Editing a minibinder against a clostridial zinc ribbon protein

The target is a zinc ribbon domain-containing protein from Clostridia, possibly one domain of it: MDNEKIKEQFEKGIKYKGIGFLLILLSPGPMALLKGSVKYILASIIFGIGVYFERQYKCPVCGHVFDPRVKSKELTYCSNCGKKLQ

The starting binder, 91 residues long, is: NQEEKKLEIESAILTIQAIFAIAALKIIKKIKKKSKNKKLVSFFVAYEIRAAEFLIERMEDFEEELEKHGKNVKKFKKILKKLKKELKKII

This is the structural model for those sequences.
């Protein structure tokens, strides 16, 4: 049960990382489509939401945020607390 | 049938994402050139590079799946190559 819940939450974080990077990639869109100060504001909001989602790539036990360049399949154990993630 | 349809849908989604990413990298290159605030721009560019690298990794893994199922990867490879080229111009 505890291991199953940890695995479920870690897999959720992997999905959020993907969503976060998609938003980061879309954040320059307002810069191309809009004029004035609004383009900077909207781009910053989208970028910020993307970074928030990307940072959900973390250990559900200790809250350590993993480097997004480390593939999820290489993270059987948390590098900070040692808890089994999958 | 369902497996083949799922592969085609995912291929289309990744191709669309790559087209958007190529456009975004071109915009980022312009911002990097024109910007007066070099520290803020470097921070922004670093995240965009990470996002593009993540997408490239996904596309490479999926290209392998397409080849495994005997699908034509010519257009997919072309878009992936363009994405890598645009990323190299920023790094």
């Amino acid at each position: 049960m505890d291991n199953e819940k940890i695995k479920e939450q870690f897999e959720k974080g992997i999905k959020y990382k993907g969503i976060g990077f998609l938003l980061i990639l879309l954040s320059p869109g307002p810069m191309a489509l809009l004029k004035g100060s609004v383009k900077y504001i909207l781009a910053s909001i989208i970028f910020g939401i993307g970074v928030y989602f990307e940072r959900q790539y973390k250990c559900p036990v200790c809250g350590h945020v993993f480097d997004p360049r480390v593939k999820s399949k290489e993270l059987t154990y948390c590098s900070n607390c040692g808890k089994k993630l999958q | 049938n369902q497996e083949e349809k799922k592969l085609e849908i995912e291929s289309a989604i990744l191709t669309i994402q790559a087209i958007f990413a190529i456009a975004a990298l071109k915009i980022i290159k312009k911002i990097k050139k024109k910007s007066k605030n070099k520290k803020l721009v470097s921070f922004f560019v670093a995240y965009e590079i990470r996002a593009a690298e993540f997408l490239i990794e996904r596309m490479e893994d999926f290209e392998e799946e397409l080849e495994k199922h005997g699908k034509n990867v010519k257009k997919f490879k072309k878009i992936l190559k363009k994405l890598k080229k645009e990323l190299k111009k920023i790094i």

The site is mostly helical and hydrophobic, built around target F21, L22, I24, L25, P28 and F47. It also includes polar S27, acidic E54 and a loop carrying P68, R69 and K71. The binder meets it with its first and second helices.

Every structure and outcome here is a computed prediction, and none comes from an assay. Each variant is made from the working design, the best so far, and compared with it.

Binder F44, on the second helix, rests against target F47. What does F44->H do?

Result: The variant ranks far lower, with no reliable bound pose, and F44 stays. Histidine is smaller and more polar than phenylalanine, so it probably makes a poor partner for the target's hydrophobic ring.

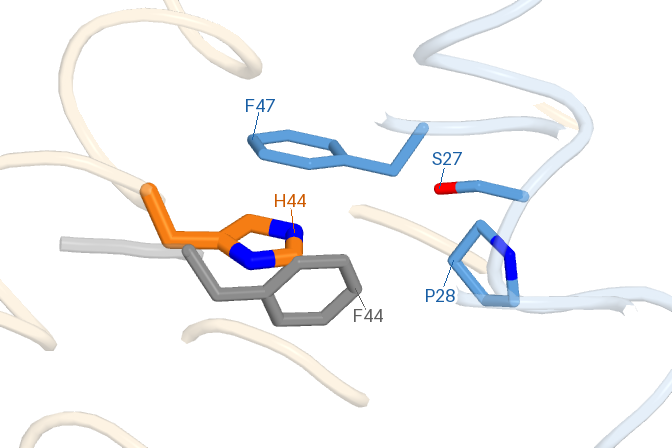
F44->H beside target S27, P28 and F47, with the old side chain gray, the new one orange and target residues blue. The close-ups each come from a single predicted structure, whose polar contacts are dashed; the text goes by what most predictions agree on, which may be fewer bonds.

Binder A24, on the first helix, grazes target L25 and P28, while binder L55, on the second, grazes target L25. How do A24->W and L55->W fare together?

Result: The predicted effect is strongly negative, and both edits are dropped. No convincing complex forms in the model. Two bulky rings may overfill the space around target L25, though either edit alone could be responsible.

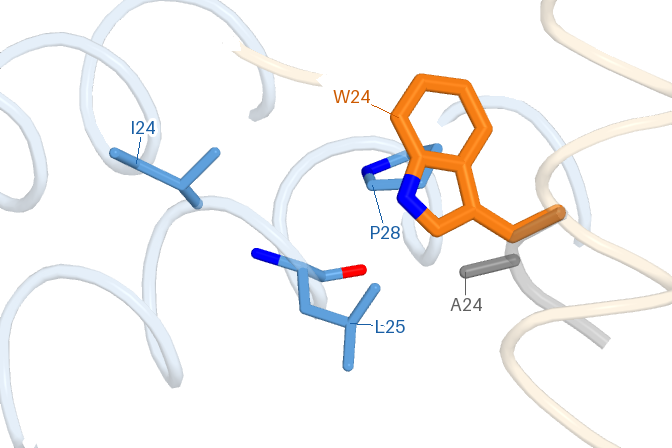
A24->W with target I24, L25 and P28.

Binder L14, on the first helix, has no steady contact with the target. What follows from L14->Q?

Result: The variant ranks higher, and Q14 enters the working design. Glutamine makes no steady contact either, and binder I31 loses its packing on target M31. The contacts do not explain the gain.

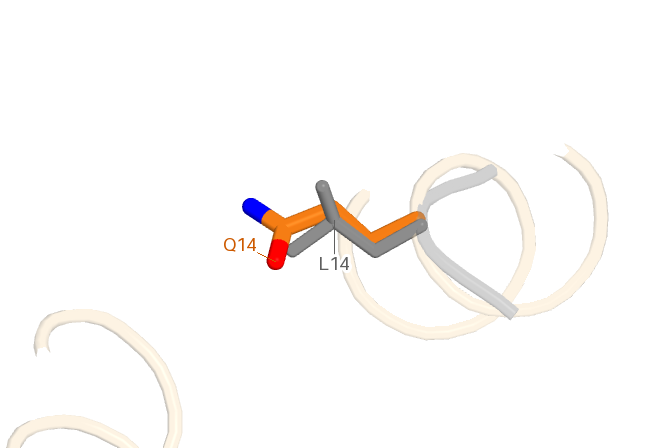
L14->Q, with no target residue near enough to draw.

Binder F43, on the second helix, lies against target F47. What is the effect of F43->T?

Result: This variant is expected to be a weaker binder, so F43 remains. Threonine has no lasting contact with the target, probably because it is too short to reach the ring that phenylalanine covers.

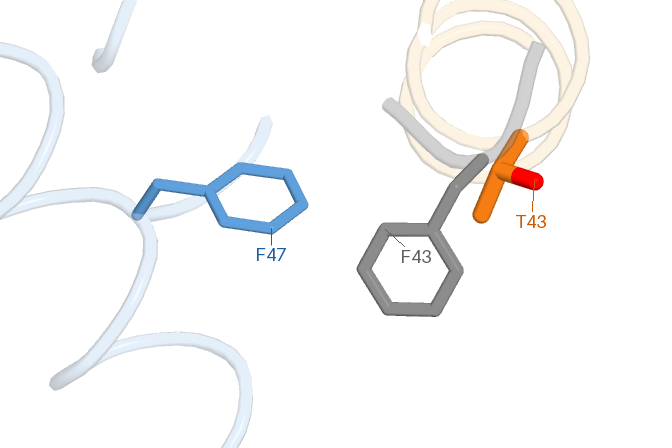
F43->T with target F47.

Binder A51, on the second helix, sits among target F21, I24 and L25. How does A51->V compare?

Result: It ranks much lower and is set aside. Valine keeps target F21 and L25 but loses I24. Elsewhere, binder Q17, R50 and F54 come away from target L22, F21 and G18, respectively. Binder I31 and F44 gain packing on target M31 and P28, and binder Y47 gains a hydrogen bond to target E54, but these do not compensate. The branched side chain likely props apart surfaces that alanine lets meet.

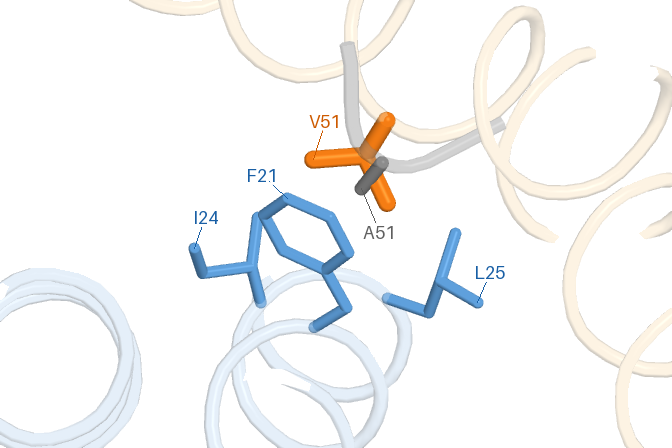
A51->V with target F21, I24 and L25.

Binder F43 contacts target F47, and binder R50, on the same helix, lies on target F21 near the like charge of target R69. What happens with F43->Y and R50->G?

Result: The pair has a large negative predicted effect, leaves no dependable pose and is not kept. Tyrosine brings a hydroxyl to a hydrophobic contact, while glycine removes a side chain and tends to loosen a helix. Either could account for the drop.

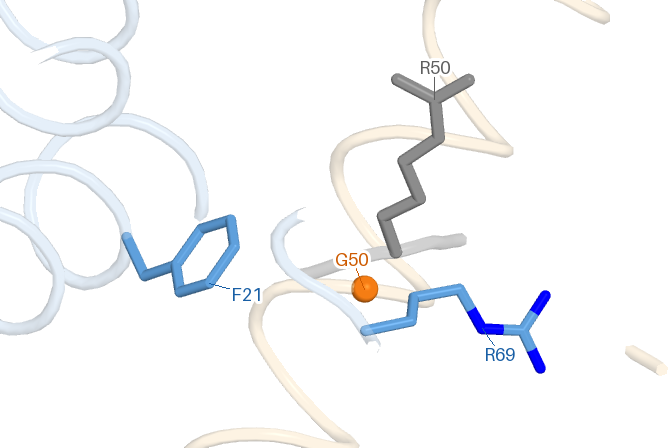
R50->G with target F21 and R69.

Binder I28, on the first helix, touches target P28. What does I28->V bring?

Result: The predicted effect is positive, and V28 is carried forward. Valine still touches the proline, and a salt bridge appears between binder D61 and target K71. The smaller side chain may let the binder settle a little differently, although the link to that distant bridge is uncertain.

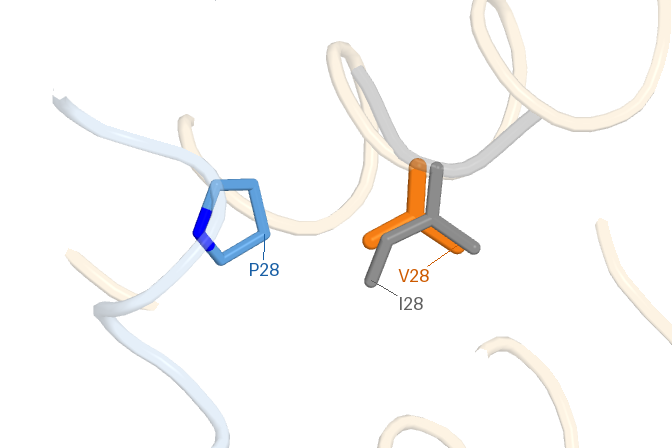
I28->V with target P28.

Binder E57, on the second helix, only brushes target K71. Where does E57->Y rank?

Result: It ranks far lower, so E57 stays. Tyrosine finds no steady partner and the pose shifts. Binder Q17 gains target F21, and binder F20 gains target L22 and L25. However, binder Y47 leaves target V51, and binder E48 loses both its packing on target I24 and its hydrogen bond to target S27. The negative charge near the lysine may help position the binder despite the light contact.

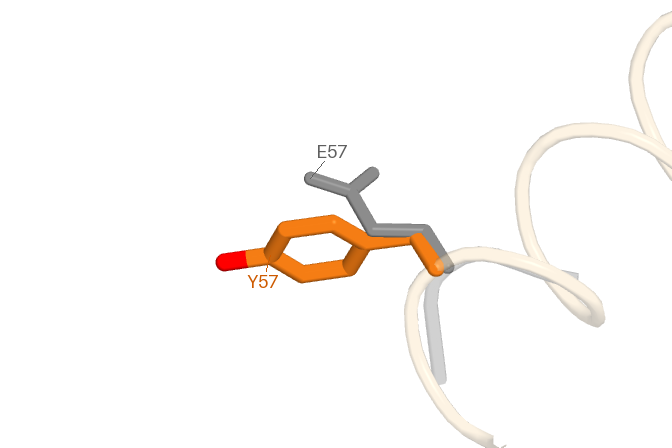
E57->Y, with the old binder laid onto the new pose and no target residue close enough to draw.

Binder E48, on the second helix, lies against target I24 and P28 and hydrogen-bonds to target S27. What comes of E48->H?

Result: The variant is expected to be a much weaker binder, and the edit is dropped. With no trustworthy pose, the cause is unclear. A rigid ring may be hard to fit among the neighbors that position 48 has in this working design.

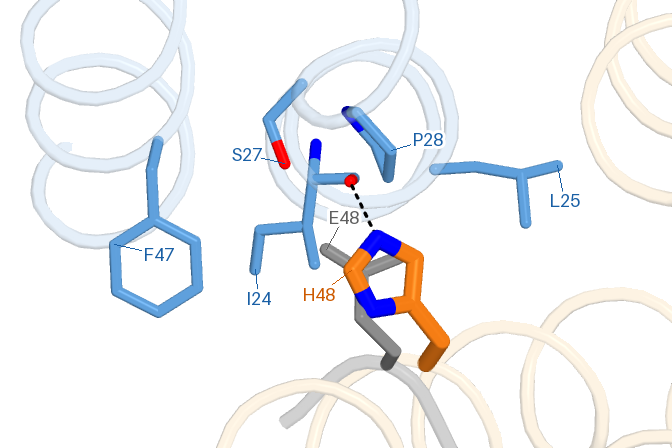
E48->H with target I24, L25, S27, P28 and F47.

Binder A24 makes only glancing contact with target L25 and P28. What does A24->G do?

Result: The predicted effect is sharply negative, and alanine is retained. Glycine grazes the same residues, so the contacts offer no explanation. Its flexibility may unsettle the first helix in a way this particular design cannot absorb.

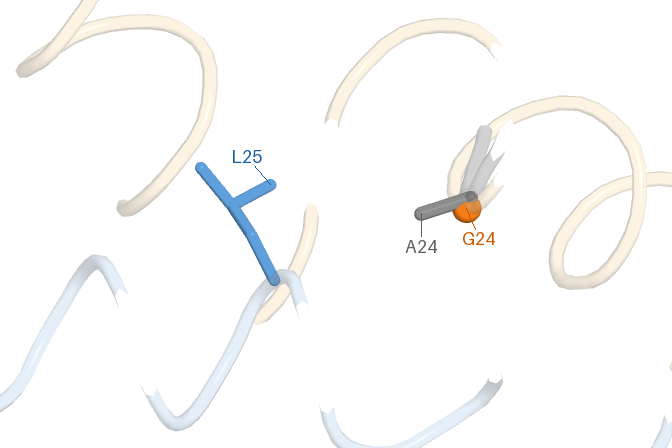
A24->G with target L25.

On the second helix, binder Y47 covers target I24, F47 and V51, and binder R50 touches target F21 close to target R69. How do Y47->E and R50->I fare together?

Result: The variant ranks higher, and both edits join the working design. Binder E47 keeps only the packing on target F47 and sits near the like charge of target E54. Binder I50 packs against target F21 and R69. Binder A24 now rests on target P28, while binder V28, F54 and D61 lose target P28, K17 and K71, respectively. Replacing a repelling positive charge with a hydrophobic side chain is a plausible benefit, but neither edit is tested alone, so the credit belongs to the pair.

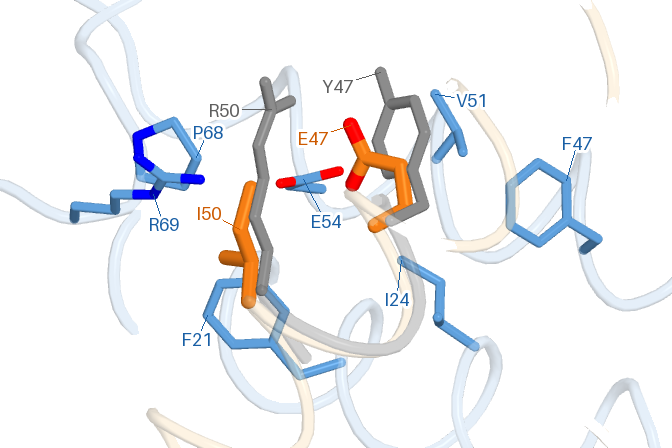
Y47->E and R50->I with target F21, I24, F47, V51, E54, P68 and R69.

Binder F54, on the second helix, lies over target G18 and F21. What is the outcome of F54->L?

Result: The variant ranks lower, and leucine is not adopted. It holds target F21 but loses G18, although binder F43 picks up target V51. Glycine leaves an open patch on the target helix, which a flat ring probably covers better than leucine can.

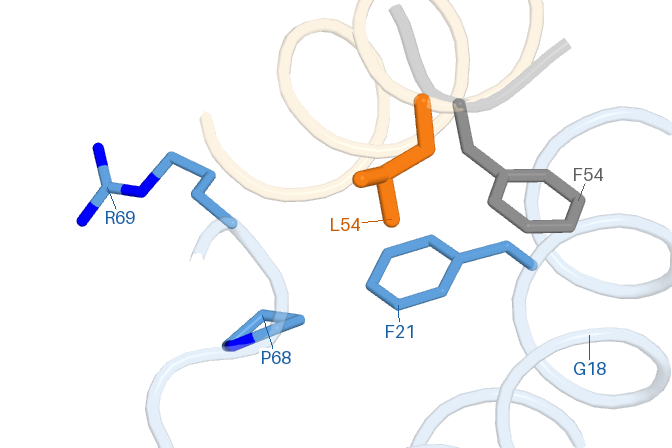
F54->L with target G18, F21, P68 and R69.

Starting again from binder F54 on target G18 and F21, what does F54->W do?

Result: This variant is expected to be a stronger binder and becomes the working design. Tryptophan keeps both contacts and extends to target L22. The order of leucine, phenylalanine and tryptophan suggests that this patch rewards a broad aromatic surface.

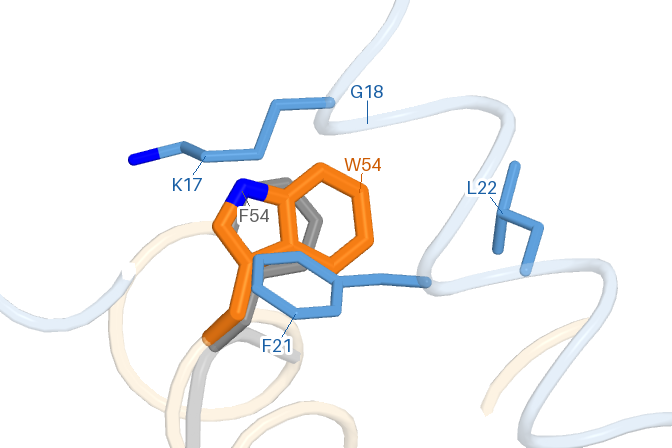
F54->W with target K17, G18, F21 and L22.

Binder E48 still touches target I24 and P28 and hydrogen-bonds to target S27. How does E48->H fare in the present working design?

Result: It ranks about the same, so E48 stays. Histidine preserves those contacts, adds packing on target L25 and F47, and hydrogen-bonds to the backbone of target I24. Binder E47 gains target I24, while binder L55 loses target L25. The edit that was so costly earlier is now tolerated. Removing the bulky neighboring binder Y47 may have made room, but positions 50 and 54 have changed too.

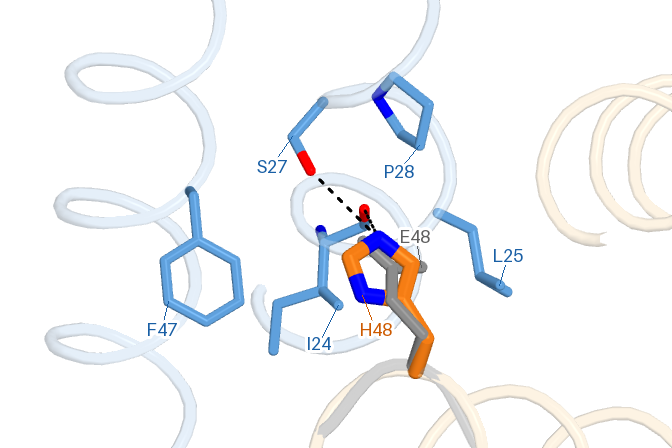
E48->H with target I24, L25, S27, P28 and F47.

Binder N72 lies in a loop and has no steady target contact. What does N72->D change?

Result: The predicted effect is neutral, and the edit is not kept. Aspartate also stays clear of the target, so its charge presumably has little to act on.

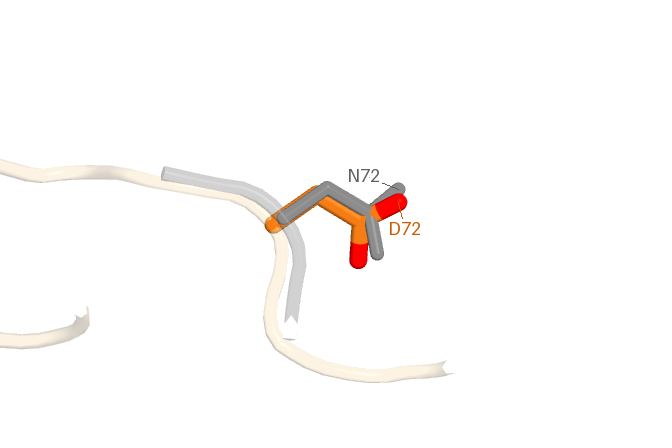
N72->D, with no target residue within drawing range.

Binder A46, on the second helix, makes no lasting contact with the target. What follows from A46->E?

Result: The ranking is essentially unchanged, and A46 remains. Glutamate forms a salt bridge with target R69. Such a bridge may gain little if it merely replaces the favorable contacts both charges have with water.

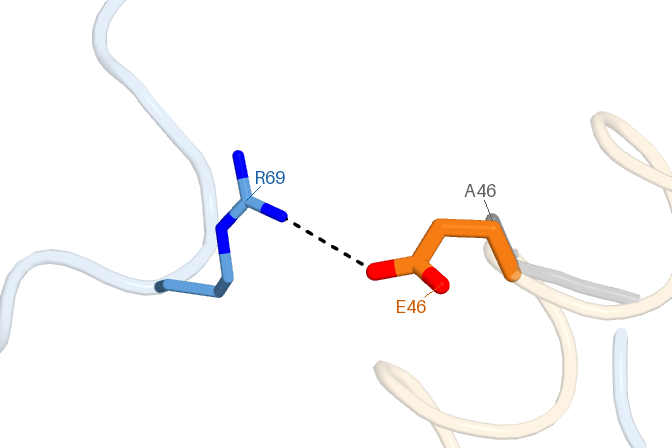
A46->E with target R69.

Binder A24 rests on target P28, and binder E48 meets target I24, S27 and P28. What happens when A24->G and E48->H are combined?

Result: The variant ranks level with the working design, and neither edit is taken up. Glycine only grazes target L25 and P28. Histidine packs on target I24, P28 and F47, with hydrogen bonds to target S27 and the I24 backbone. Since E48->H alone is neutral here, glycine adds no evident cost. Its earlier penalty seems to depend on the surrounding residues.

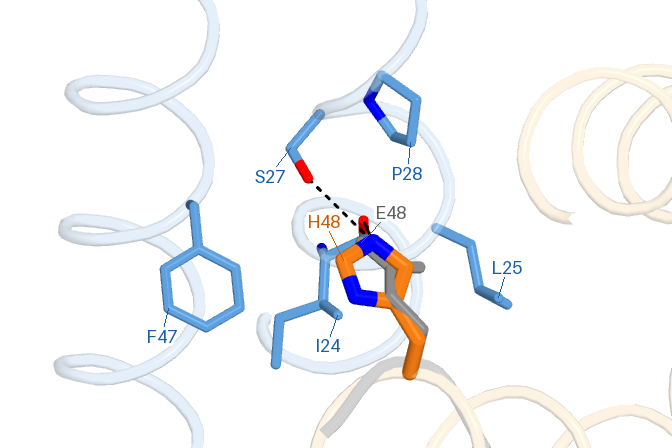
E48->H with target I24, L25, S27, P28 and F47.

Binder F76, on the third helix, has no steady contact with the target. What is the effect of F76->M?

Result: Predicted binding is about the same, and F76 is retained. Methionine makes no steady contact either. Binder E57 loses the packing and salt bridge it has by now formed with target K71, which suggests that the bridge itself is dispensable here.

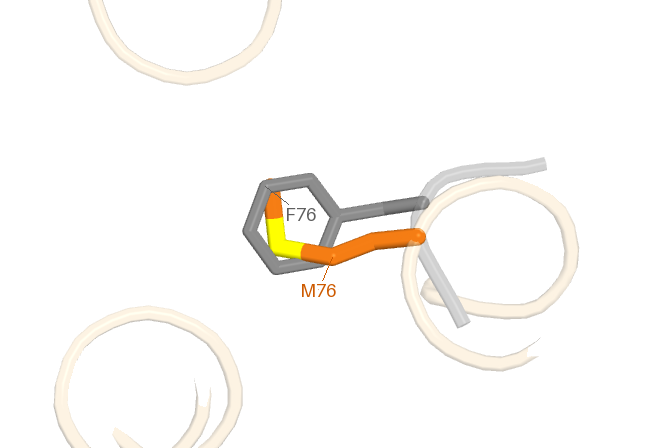
F76->M, with no target residue close enough to show.

Binder A46 has no steady target partner, while binder E48 contacts target I24, S27 and P28. How do A46->E and E48->H fare as a pair?

Result: The predicted effect is again neutral, and the working design stands. Binder E46 bridges to target R69. Binder H48 packs on target I24, L25, P28 and F47 and hydrogen-bonds to target S27 and the I24 backbone. Binder F43 and E47 gain target V51 and I24, respectively. As with each edit alone, the added contacts bring no clear advantage.

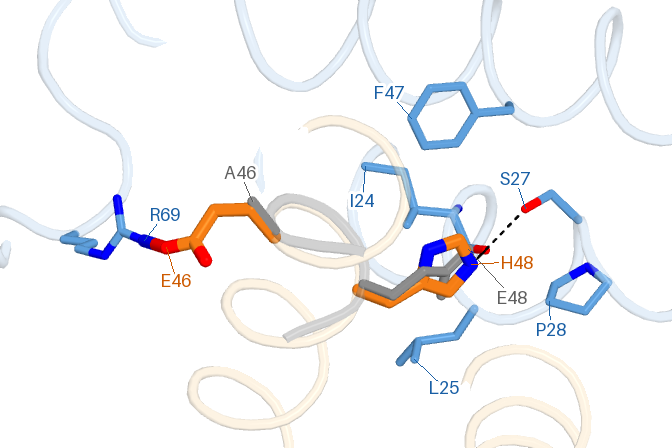
A46->E and E48->H with target I24, L25, S27, P28, F47 and R69.

The best design overall carries L14->Q, I28->V, Y47->E, R50->I and F54->W. It ranks far higher than the start, and its interface is predicted with confidence. Its sequence is: NQEEKKLEIESAIQTIQAIFAIAALKIVKKIKKKSKNKKLVSFFVAEEIIAAEWLIERMEDFEEELEKHGKNVKKFKKILKKLKKELKKII

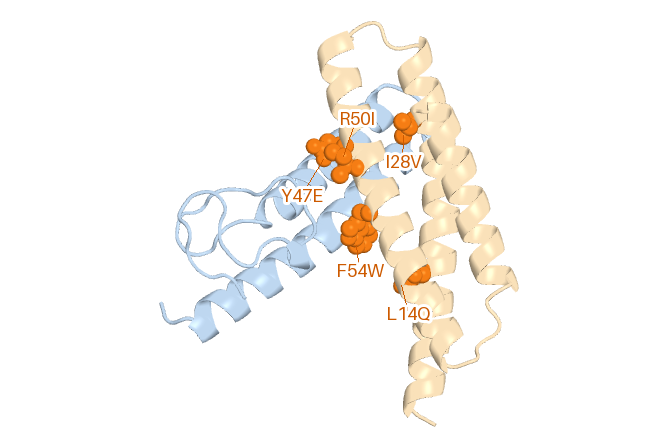
The final complex, with the target pale blue, the binder pale orange and side chains that differ from the start as orange spheres.

For this target, the predictions favor close hydrophobic packing, chiefly from the binder's second helix. Position 54 does best with tryptophan spread over target G18, F21 and L22. Position 51 favors small alanine against target F21, I24 and L25, and positions 43 and 44 favor phenylalanine on target F47. Isoleucine at 50, meeting target F21, P68 and R69, is favored together with glutamate at 47. On the first helix, binder Q17, A21, A24 and I27 cover target L22, L25, P28, M31 and A32, though only A24 among them is varied. Glutamine at 14 and valine at 28 also help, for less clear reasons.

Among the polar positions, the predictions favor glutamate over tyrosine at 57, near target K71. Position 48 hydrogen-bonds to target S27, and glutamate is the safer choice because histidine, like glycine at 24, is tolerated only in the later design. The changes to avoid are a branched side chain at 51, smaller or more polar replacements for the rings at 43, 44 and 54, and tryptophans at 24 and 55 together. An extra salt bridge to target R69, or more contacts around position 48, brings no predicted gain.